# Nanobody substitutions against a uracil-DNA glycosylase-like protein

The target is a uracil-DNA glycosylase-like domain-containing protein from Pseudomonadota.

Target sequence: MMKDLNLSNSLFKGYNDKHGLMICGYEWGWSKADEAAYVAGEYKLPENKIDHTFANKSLYFGEQAKKWRYDNTIKNWFEMWGHPLDENGLGGAFEKSLVQTNWAATQGNTIDNPDKFTQPEHIDNFLYHIEKLRPKVILFMGSRLADFLNNQNVLPRFEQLVGKQTKPLETVQKEFDGTRFNVKFQSFEDCEVVCFPHPSASRGLSYDYIALFAPEMNRILSDFKTTRGFK

Starting nanobody, numbered sequentially: QVQLVESGGGLVQAGGSLRLSCAASGFTISGANAWWYRQAPGKEREWVAAIYGGGGGTWYADSVKGRFTISRDNAKNTVYLQMNSLKPEDTAVYYCNVGVYVDDEREEQYWGQGTQVTVSA

Predicted structure:
């Protein structure tokens, strides 16, 4: 049997089931472990799955989802880039165009052995999601994910799915008085890739630093909206 | 002490060749991404070539594609740029850049001091 998709929000036909904006971390973390415990029945969830967006997971997971640091950090980043996510109901086309997954289907909260993510099973999991969802934009949430993408056992297969690399991996570090991090950019014929430090595990990462990348992110997100026909 | 030192630059006639070296000390380049950049007088720094640490390949700016080759020797902890069929417009200071993780999510970018390449007509 084919693998199932491992998604943190609902699929919306015509929005994120193809050509959406993919948010992709390493693997299910501690907040994702709490989410899995909810789904596994330690907490009472609705019997019928309720559609929910990345921006408003409380529609299915309840009010505790509004406290998830990883999600809130990313939503704040979108606001700082000039593309706020509507948190009311299911929002609009832009919110429905987001799809969240991870590189690996496993669970963990540290990068103890980064080599694990280039093991065949994890590579296959990531590429299966690319094959099925064909994202137009990938936002990696973890500095090493762009390195994994450019591994010899990944990059050729990724290019078979989204086209050849048109702009190679570029590492950008902006002047800042606090702790600086790299934000990485890479372009393919059918996909734009941006790689950020992990939103909640990057010690010293500040909103002020991420806001410095608003020009780049506004261009990418505006181009995405134009390509998808969103207003 | 972490250091990148470029060498191998110099004066060469158009059509000639040079091999630049970027020797790393204080850290290991195995598994690291590496880049060559260049900057001509009065111009912005431009990317020339990249080699990905995970073996994903080598990549080149259109202006040097087919003429330049980036490579690495992990045993010597060194990145190379072989430059063939040199043209006067290749005249620049060439810089090596390597990314090295200093914790789980923070990657430092190390730069060399640069090596001058001058291509005479």
């Amino acid at each position: 049997m084919m693998k199932d998709l491992n998604l943190s929000n609902s699929l919306f036909k015509g929005y994120n089931d193809k050509h959406g904006l993919m948010i992709c971390g390493y693997e299910w973390g501690w907040s994702k472990a709490d989410e899995a415990a909810y789904v596994a029945g330690e907490y009472k969830l609705p019997e019928n799955k309720i559609d929910h967006t990345f921006a408003n997971k409380s529609l299915y997971f309840g009010e505790q989802a509004k406290k998830w640091r990883y999600d809130n950090t990313i939503k704040n980043w979108f606001e700082m880039w000039g593309h706020p996510l509507d948190e009311n109901g299911l929002g609009g086309a832009f919110e429905k165009s987001l799809v969240q997954t991870n590189w690996a289907a496993t669970q963990g909260n540290t990068i103890d052995n980064p080599d694990k993510f280039t093991q065949p099973e994890h590579i296959d999991n990531f590429l299966y999601h690319i094959e099925k969802l064909r994202p137009k934009v990938i936002l990696f949430m973890g500095s090493r994910l762009a390195d994994f993408l450019n591994n010899q056992n990944v990059l050729p297969r990724f290019e078979q799915l989204v086209g050849k690399q048109t702009k190679p991996l570029e590492t950008v570090q902006k002047e800042f008085d606090g702790t600086r991090f790299n934000v990485k950019f890479q372009s393919f014929e059918d996909c734009e890739v941006v790689c950020f430090p992990h939103p909640s595990a990057s010690r010293g990462l500040s909103y002020d630093y991420i806001a410095l990348f608003a020009p780049e992110m506004n261009r990418i997100l505006s181009d995405f909206k134009t390509t998808r026909g969103f207003k | 002490q972490v250091q990148l030192v470029e060498s191998g630059g110099g004066l060469v006639q158009a059509g000639g060749s040079l091999r630049l070296s970027c020797a790393a000390s204080g850290f290991t380049i195995s598994g690291a991404n590496a880049w060559w950049y260049r900057q001509a007088p009065g111009k912005e720094r431009e990317w020339v070539a990249a080699i990905y640490g995970g073996g994903g390949g080598t990549w080149y700016a259109d202006s040097v594609k087919g003429r330049f080759t980036i490579s690495r020797d992990n045993a010597k902890n060194t990145v190379y740029l072989q430059m063939n069929s040199l043209k006067p417009e290749d005249t620049a200071v060439y810089y090596c850049n390597v990314g090295v993780y200093v914790d789980d999510e923070r990657e430092e970018q190390y730069w060399g001091q640069g090596t001058q390449v001058t291509v005479s007509a």

All structures and binding outcomes here are predictions, with no experimental measurements behind them.

## 1. p.Gly54Glu

Binder Gly54, in CDR2, shares a backbone hydrogen bond with target Gln152. Against the parent, the p.Gly54Glu candidate loses on predicted affinity and is dropped.

Glu54 only grazes target Asp115, and the backbone bond disappears. Binder Trp59 and Gln109 also lose their packing against target Pro168 and Asn182, respectively. A side chain here may be hard to accommodate without shifting the binder.

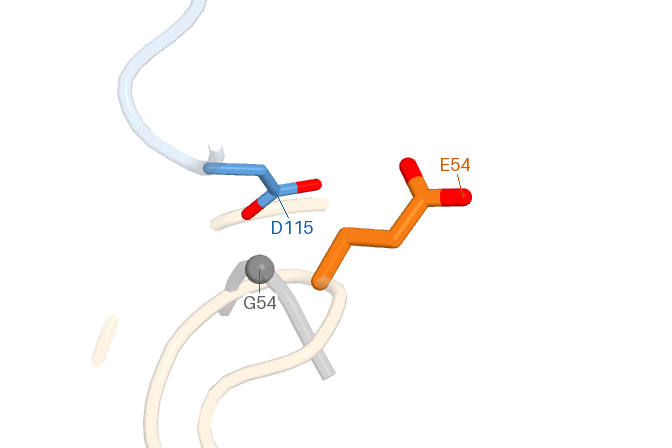
p.Gly54Glu near target Asp115, with the parent laid onto the new pose: old side chain gray, new one orange, target blue. Only one of the repeated predictions is pictured each time, with dashes for its possible hydrogen bonds; the text counts only contacts that most of the models share.

## 2. p.Ala32Ser

Binder Ala32, in CDR1, has no stable contact with the target. The p.Ala32Ser substitution is predicted to strengthen binding, and this candidate becomes the parent.

Ser32 adds a hydroxyl but likewise makes no lasting contact, so the interface does not explain the gain.

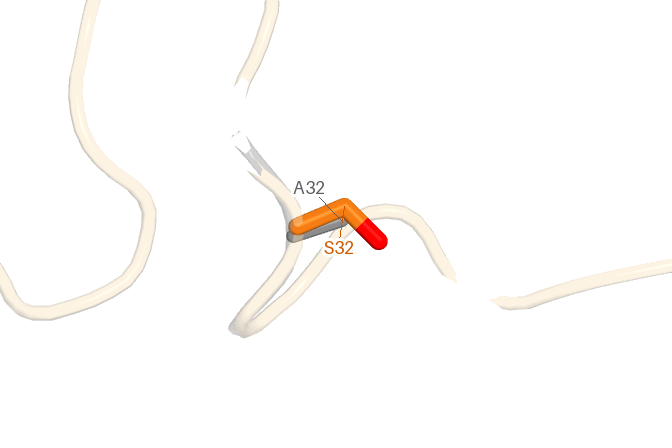
p.Ala32Ser, with no target residue near enough to draw.

## 3. p.Trp35Met + p.Gly57Phe + p.Trp59Gln

In the parent, CDR1 Trp35 rests against target Thr171. In CDR2, Gly57 has no regular partner, while Trp59 lies against target Gln165 and Pro168. With these substitutions applied, binding is expected to strengthen, and all three carry forward.

Met35 now meets target Leu169, and Phe57 covers target Gln152, Leu155 and Pro156. Gln59 only brushes target Asn150, Leu155 and Gln165, while binder Tyr52 and Gly54 lose their hydrogen bonds to the target. Burying the leucine and proline under a phenyl ring may outweigh those losses, though no substitution can be credited alone.

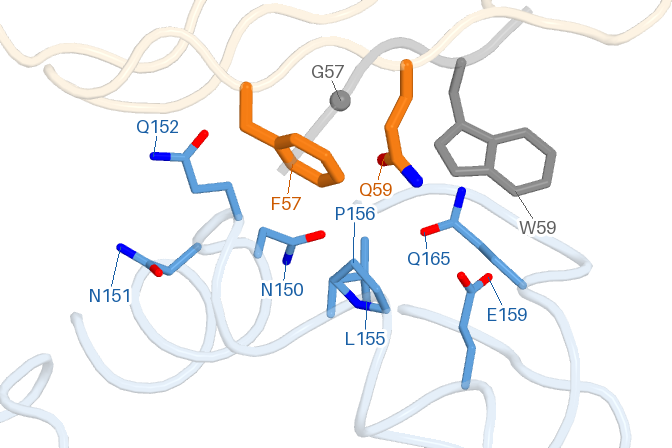
p.Trp59Gln + p.Gly57Phe beside target Asn150, Gln152, Leu155, Pro156 and Gln165.

## 4. p.Tyr52Val + p.Tyr101Ser + p.Glu105Thr

Binder Tyr52, in CDR2, contacts target Asn150 and Leu169. In CDR3, Tyr101 lies against target Arg144 and Asp147 and hydrogen-bonds to Asp147, Lys184 and the Ser143 backbone. Binder Glu105 nestles among target Tyr26, Gly142, His198 and Ser202, hydrogen-bonding to Tyr26, Ser143 and the His198 backbone. Under these substitutions, predicted affinity moves sharply downward, and the parent stays.

The candidate cannot be placed reliably on the target. The shorter side chains probably fail to span the original contacts, but their effects cannot be separated.

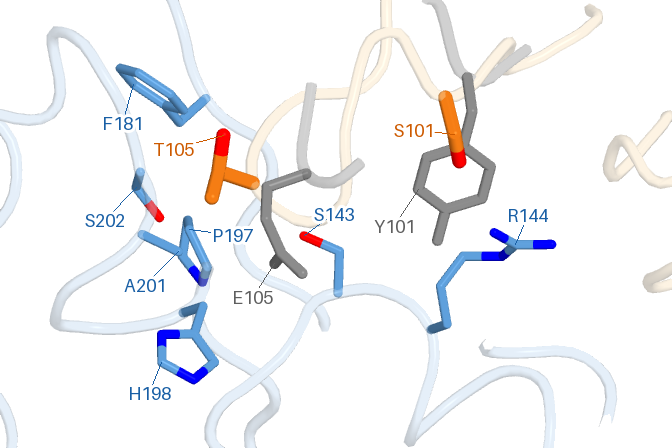
p.Glu105Thr + p.Tyr101Ser with target Ser143, Arg144, His198 and Ser202.

## 5. p.Tyr52Phe + p.Tyr101Ile + p.Glu105Asp

The same binder positions change: Tyr52 beside target Leu169, Tyr101 bonded to target Asp147 and Lys184, and Glu105 bonded to target Tyr26 and Ser143. The binder is now predicted to bind far less readily, and the candidate is discarded.

No dependable pose emerges. Isoleucine lacks tyrosine's hydroxyl, and aspartate keeps glutamate's charge with less reach, so preserving general hydrophobicity and charge appears insufficient.

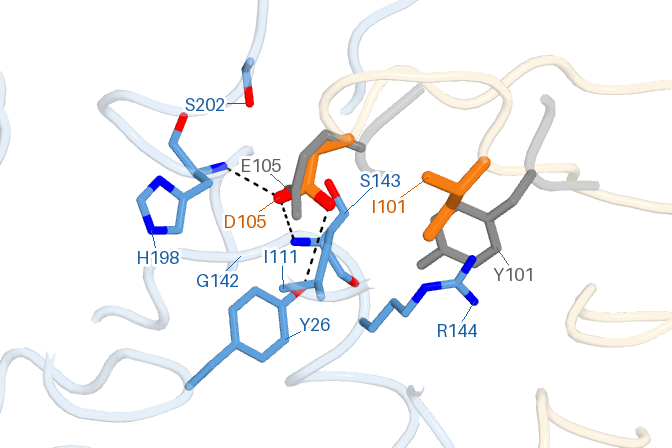
p.Glu105Asp + p.Tyr101Ile with target Tyr26, Ser143, Arg144 and His198.

## 6. p.Phe57Trp

Binder Phe57 covers target Gln152, Leu155 and Pro156. Against the parent, p.Phe57Trp loses on computed affinity, so phenylalanine stays.

Trp57 still reaches target Gln152 and Pro156 but gives up Leu155. The bulkier indole probably fits this patch less closely, suggesting that shape matters more than added aromatic surface.

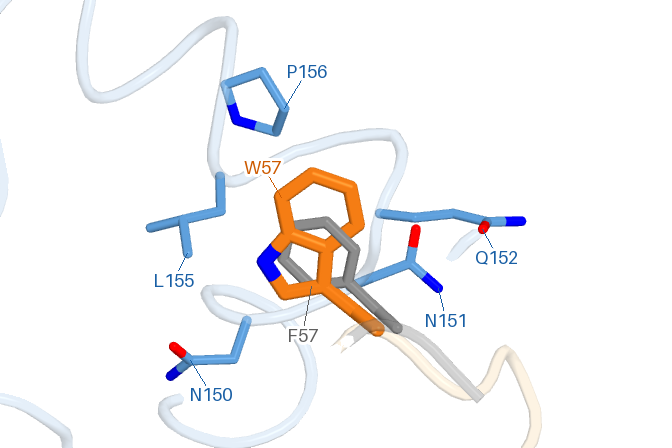
p.Phe57Trp beside target Gln152, Leu155 and Pro156.

## 7. p.Tyr52Ile + p.Phe57Arg + p.Tyr101Ile

Binder Tyr52 touches target Asn150 and Leu169, binder Phe57 covers the target's Leu155 patch, and binder Tyr101 bonds to target Ser143, Asp147 and Lys184. Together, the substitutions greatly weaken predicted binding, and none is kept.

The binding pose is uncertain. Removing these rings plausibly costs both packing and hydrogen bonds, while arginine brings a charge to a partly nonpolar patch.

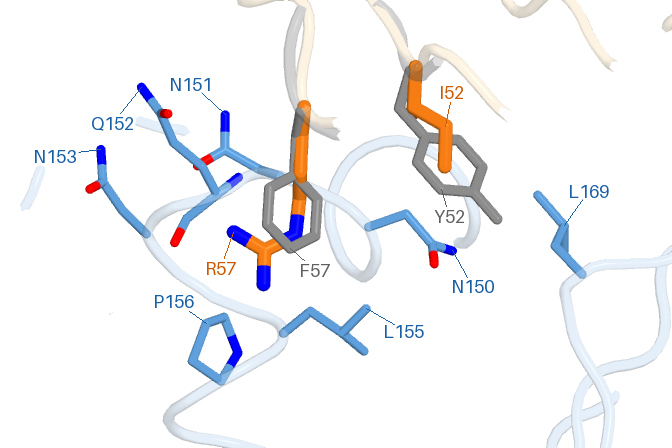
p.Phe57Arg + p.Tyr52Ile laid onto the parent's pose, near target Asn150, Gln152, Leu155 and Leu169.

## 8. p.Tyr101Lys + p.Asp103Glu + p.Asp104Ala

In CDR3, Tyr101 bridges target Ser143, Asp147 and Lys184. Binder Asp103 and Asp104 bond through their backbones to target Arg144, and Asp104 also touches target Ile111. When these substitutions are applied, modelled binding weakens greatly, leaving the parent in place.

Lys101 forms a salt bridge with target Asp112 in place of the tyrosine's contacts. Glu103 and Ala104 merely skim the target around Asp112, and their Arg144 bonds vanish. Binder Glu105 loses its backbone bond to target Ser143. The loop seems to settle differently, and new contacts from binder Arg106 and Glu107 do not compensate.

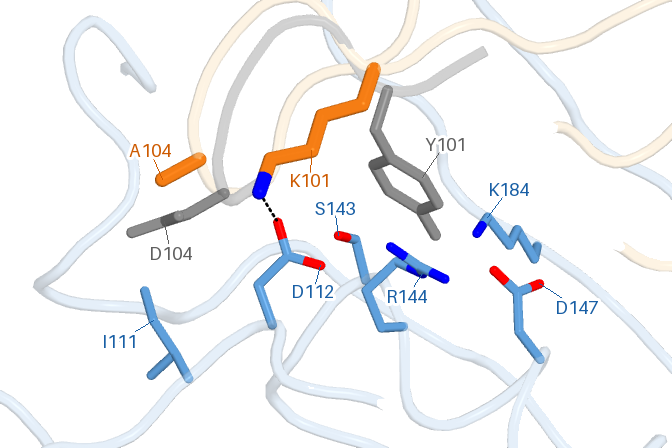
p.Tyr101Lys + p.Asp104Ala with target Ile111, Asp112, Arg144, Asp147 and Lys184.

## 9. p.Glu105His

Binder Glu105 hydrogen-bonds to target Tyr26, Ser143 and the His198 backbone. Under p.Glu105His, computed affinity moves downward, and glutamate is retained.

His105 sits against target Ile111, His198, Ala201 and Ser202 and keeps its backbone bond to Ser143, but the side-chain bonds are gone. Binder Asp103 also releases target Arg144, while binder Glu107 gains a bond to target Asn182. This pocket likely prefers a carboxylate, which can accept several hydrogen bonds at once.

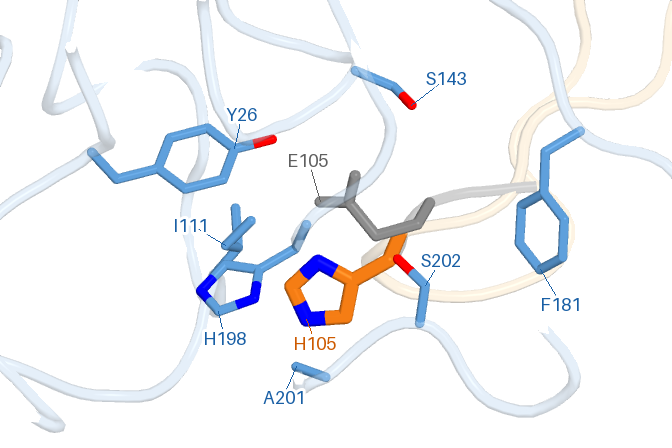
p.Glu105His among target Tyr26, Ile111, Ser143, His198 and Ser202.

## 10. p.Tyr52Gln + p.Glu107Asp + p.Gln109Ser

Binder Tyr52 rests against target Asn150 and Leu169. In CDR3, Glu107 makes a salt bridge with target Lys184 and a backbone bond to target Asn182, while Gln109 touches target Thr171. So modified, the binder is expected to bind far less readily, and the parent stands.

There is no trustworthy pose to inspect. Loss of the ring, a shorter reach toward the lysine, or reduced packing at the threonine could each contribute.

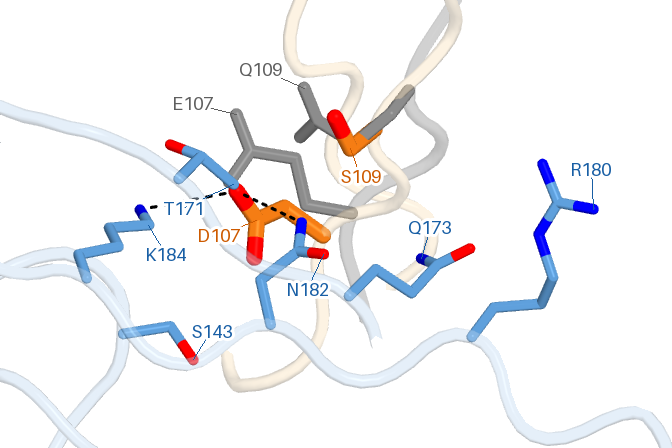
p.Glu107Asp + p.Gln109Ser near target Thr171, Asn182 and Lys184.

## 11. p.Asn33Tyr + p.Phe57Ser + p.Glu107Leu

CDR1 Asn33 hydrogen-bonds to target Asp147, binder Phe57 covers target Leu155, and binder Glu107 pairs with target Lys184. Against the parent, this candidate loses heavily on predicted affinity and is set aside.

Its placement is unresolved. Tyrosine may crowd the aspartate, serine offers little nonpolar surface, and leucine cannot form a salt bridge; any of these might matter.

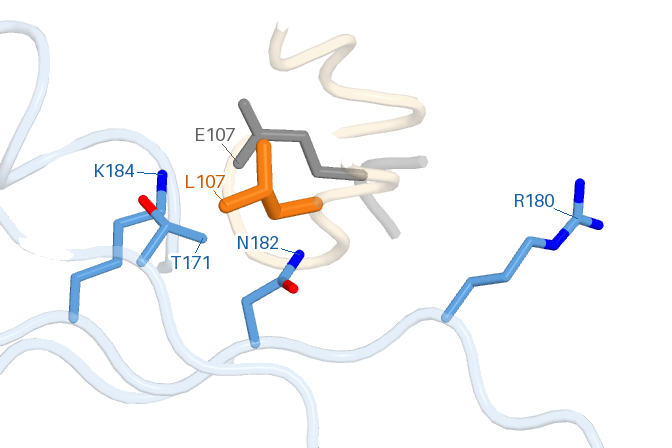
p.Glu107Leu laid onto the parent's pose, near target Thr171, Arg180, Asn182 and Lys184.

## 12. p.Phe57Tyr + p.Gln59Trp + p.Glu107Leu

Binder Phe57 meets target Gln152, Leu155 and Pro156, and binder Gln59 lightly contacts target Asn150, Leu155 and Gln165. Binder Glu107 pairs with target Lys184. These substitutions are predicted to weaken binding greatly, and the parent is unchanged.

Again the pose is unreliable. Removing the carboxylate may be costly, as may enlarging nearby CDR2 side chains together.

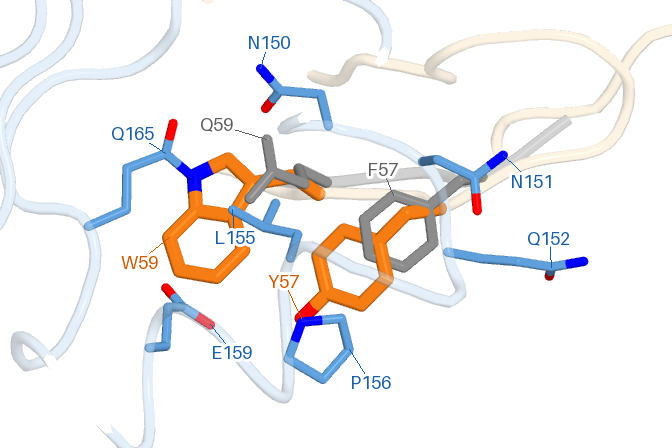
p.Phe57Tyr + p.Gln59Trp beside target Asn150, Gln152, Leu155, Pro156 and Gln165.

## 13. p.Phe57Tyr + p.Gln59Trp + p.Asp104Glu

Binder Phe57 and Gln59, both near target Leu155, now change alongside binder Asp104, which contacts target Ile111 and Arg144. With this set applied, binding is expected to weaken greatly, and it is not carried forward.

Glu104 preserves the aspartate's contacts. Tyr57 only grazes target Asn150, Asn151 and Gln152, and Trp59 scarcely reaches target Gln165. Binder Tyr101 also loses packing against target Asp147. Since Glu107 is retained this time, suspicion falls on the CDR2 pair. Trp59 makes close contacts in the starting design, so it may suit glycine at 57 better than another ring.

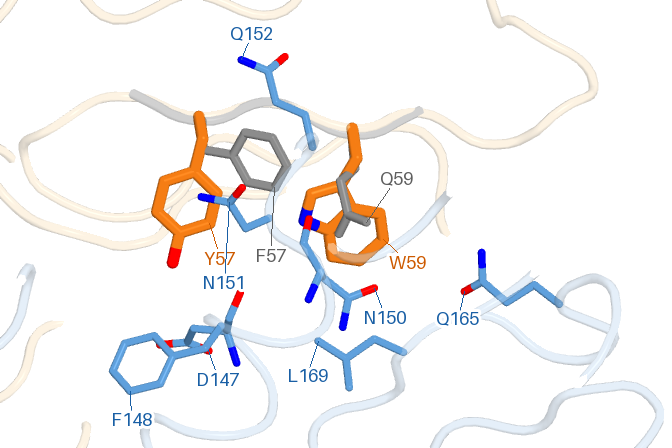
p.Phe57Tyr + p.Gln59Trp with the parent laid onto the new pose, near target Asn150, Asn151, Gln152 and Gln165.

## 14. p.Tyr52Phe + p.Val102Ile + p.Asp104Ser

Binder Tyr52 contacts target Asn150 and Leu169. In CDR3, Val102 has no consistent partner, while Asp104 touches target Ile111 and bonds through its backbone to target Arg144. Under these substitutions, predicted affinity moves upward, and the candidate becomes the parent.

Phe52 keeps the tyrosine's packing, and Ser104 keeps the backbone bond while releasing target Ile111. Ile102 reaches target Arg180, and binder Gln59 gains a hydrogen bond to target Asn150. The added packing may help, although it is not tested alone. Phe52 is tolerated here, suggesting that candidate 5 suffers mainly from its CDR3 changes.

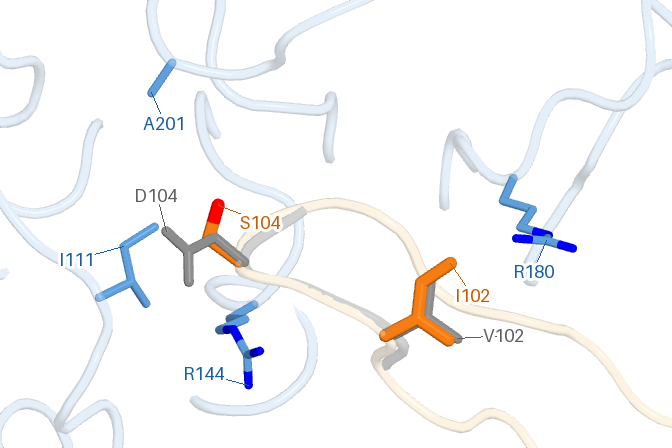
p.Asp104Ser + p.Val102Ile with target Ile111, Arg144, Arg180 and Ala201.

## 15. p.Phe57Trp + p.Tyr101Leu + p.Arg106Pro

In this parent, Phe57 contacts target Gln152 and Leu155, and Tyr101 bonds to target Ser143, Asp147 and Lys184. CDR3 Arg106 lies along target Arg180 and Phe181 and bonds to the target's Arg203 backbone. With these substitutions, the binder is predicted to bind far less readily, so the parent stays.

No pose can be assigned with confidence. Leucine cannot supply the hydroxyl's bonds, proline may distort CDR3, and Trp57 is already unfavorable alone in candidate 6.

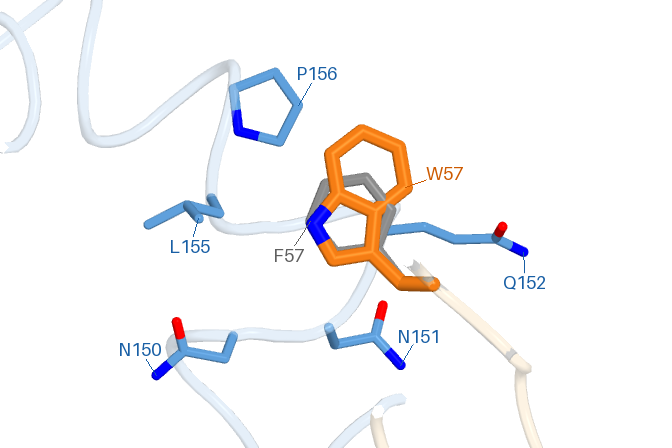
p.Phe57Trp laid onto the parent's pose, beside target Gln152, Leu155 and Pro156.

## The resulting design and what the target favors

Candidate 14 is the best overall, with far stronger predicted binding than the start and a confidently modelled interface. It carries p.Ala32Ser + p.Trp35Met + p.Tyr52Phe + p.Gly57Phe + p.Trp59Gln + p.Val102Ile + p.Asp104Ser.

Final sequence: QVQLVESGGGLVQAGGSLRLSCAASGFTISGSNAMWYRQAPGKEREWVAAIFGGGGFTQYADSVKGRFTISRDNAKNTVYLQMNSLKPEDTAVYYCNVGVYIDSEREEQYWGQGTQVTVSA

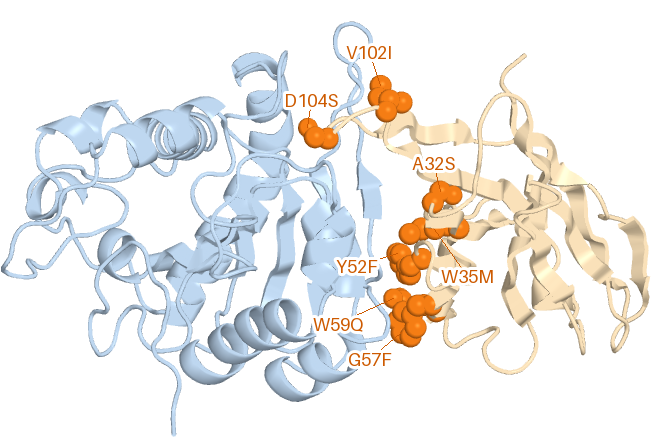
The whole final complex, with the target pale blue, the binder pale orange and side chains that differ from the start as orange spheres.

The predictions favor a CDR3 with precise polar contacts: Tyr101 bridging target Ser143, Asp147 and Lys184, Glu105 reaching target Tyr26, Ser143 and His198, and Glu107 pairing with target Lys184. Every candidate replacing one of these fares worse, though only Glu105 is changed alone. Binder positions 103 and 104 hold target Arg144 through their backbones, and 104 appears not to need a charge. Binder Ile102, Arg106 and Glu108 gather around target Arg180, with Glu108 forming a salt bridge.

Outside CDR3, the models favor closely fitted nonpolar side chains: Phe57 against target Leu155, and Phe52 and Met35 against target Leu169. Binder Asn33 and Gln59 supply amides for hydrogen bonds, while Ser32 helps for reasons the contacts do not reveal.

The predictions argue against glutamate at binder position 54, tryptophan at 57 and histidine at 105. On the less direct evidence of combined substitutions, they also disfavor removing the ring at 52 or 101, shortening Glu105 or Glu107, and pairing Tyr57 with Trp59.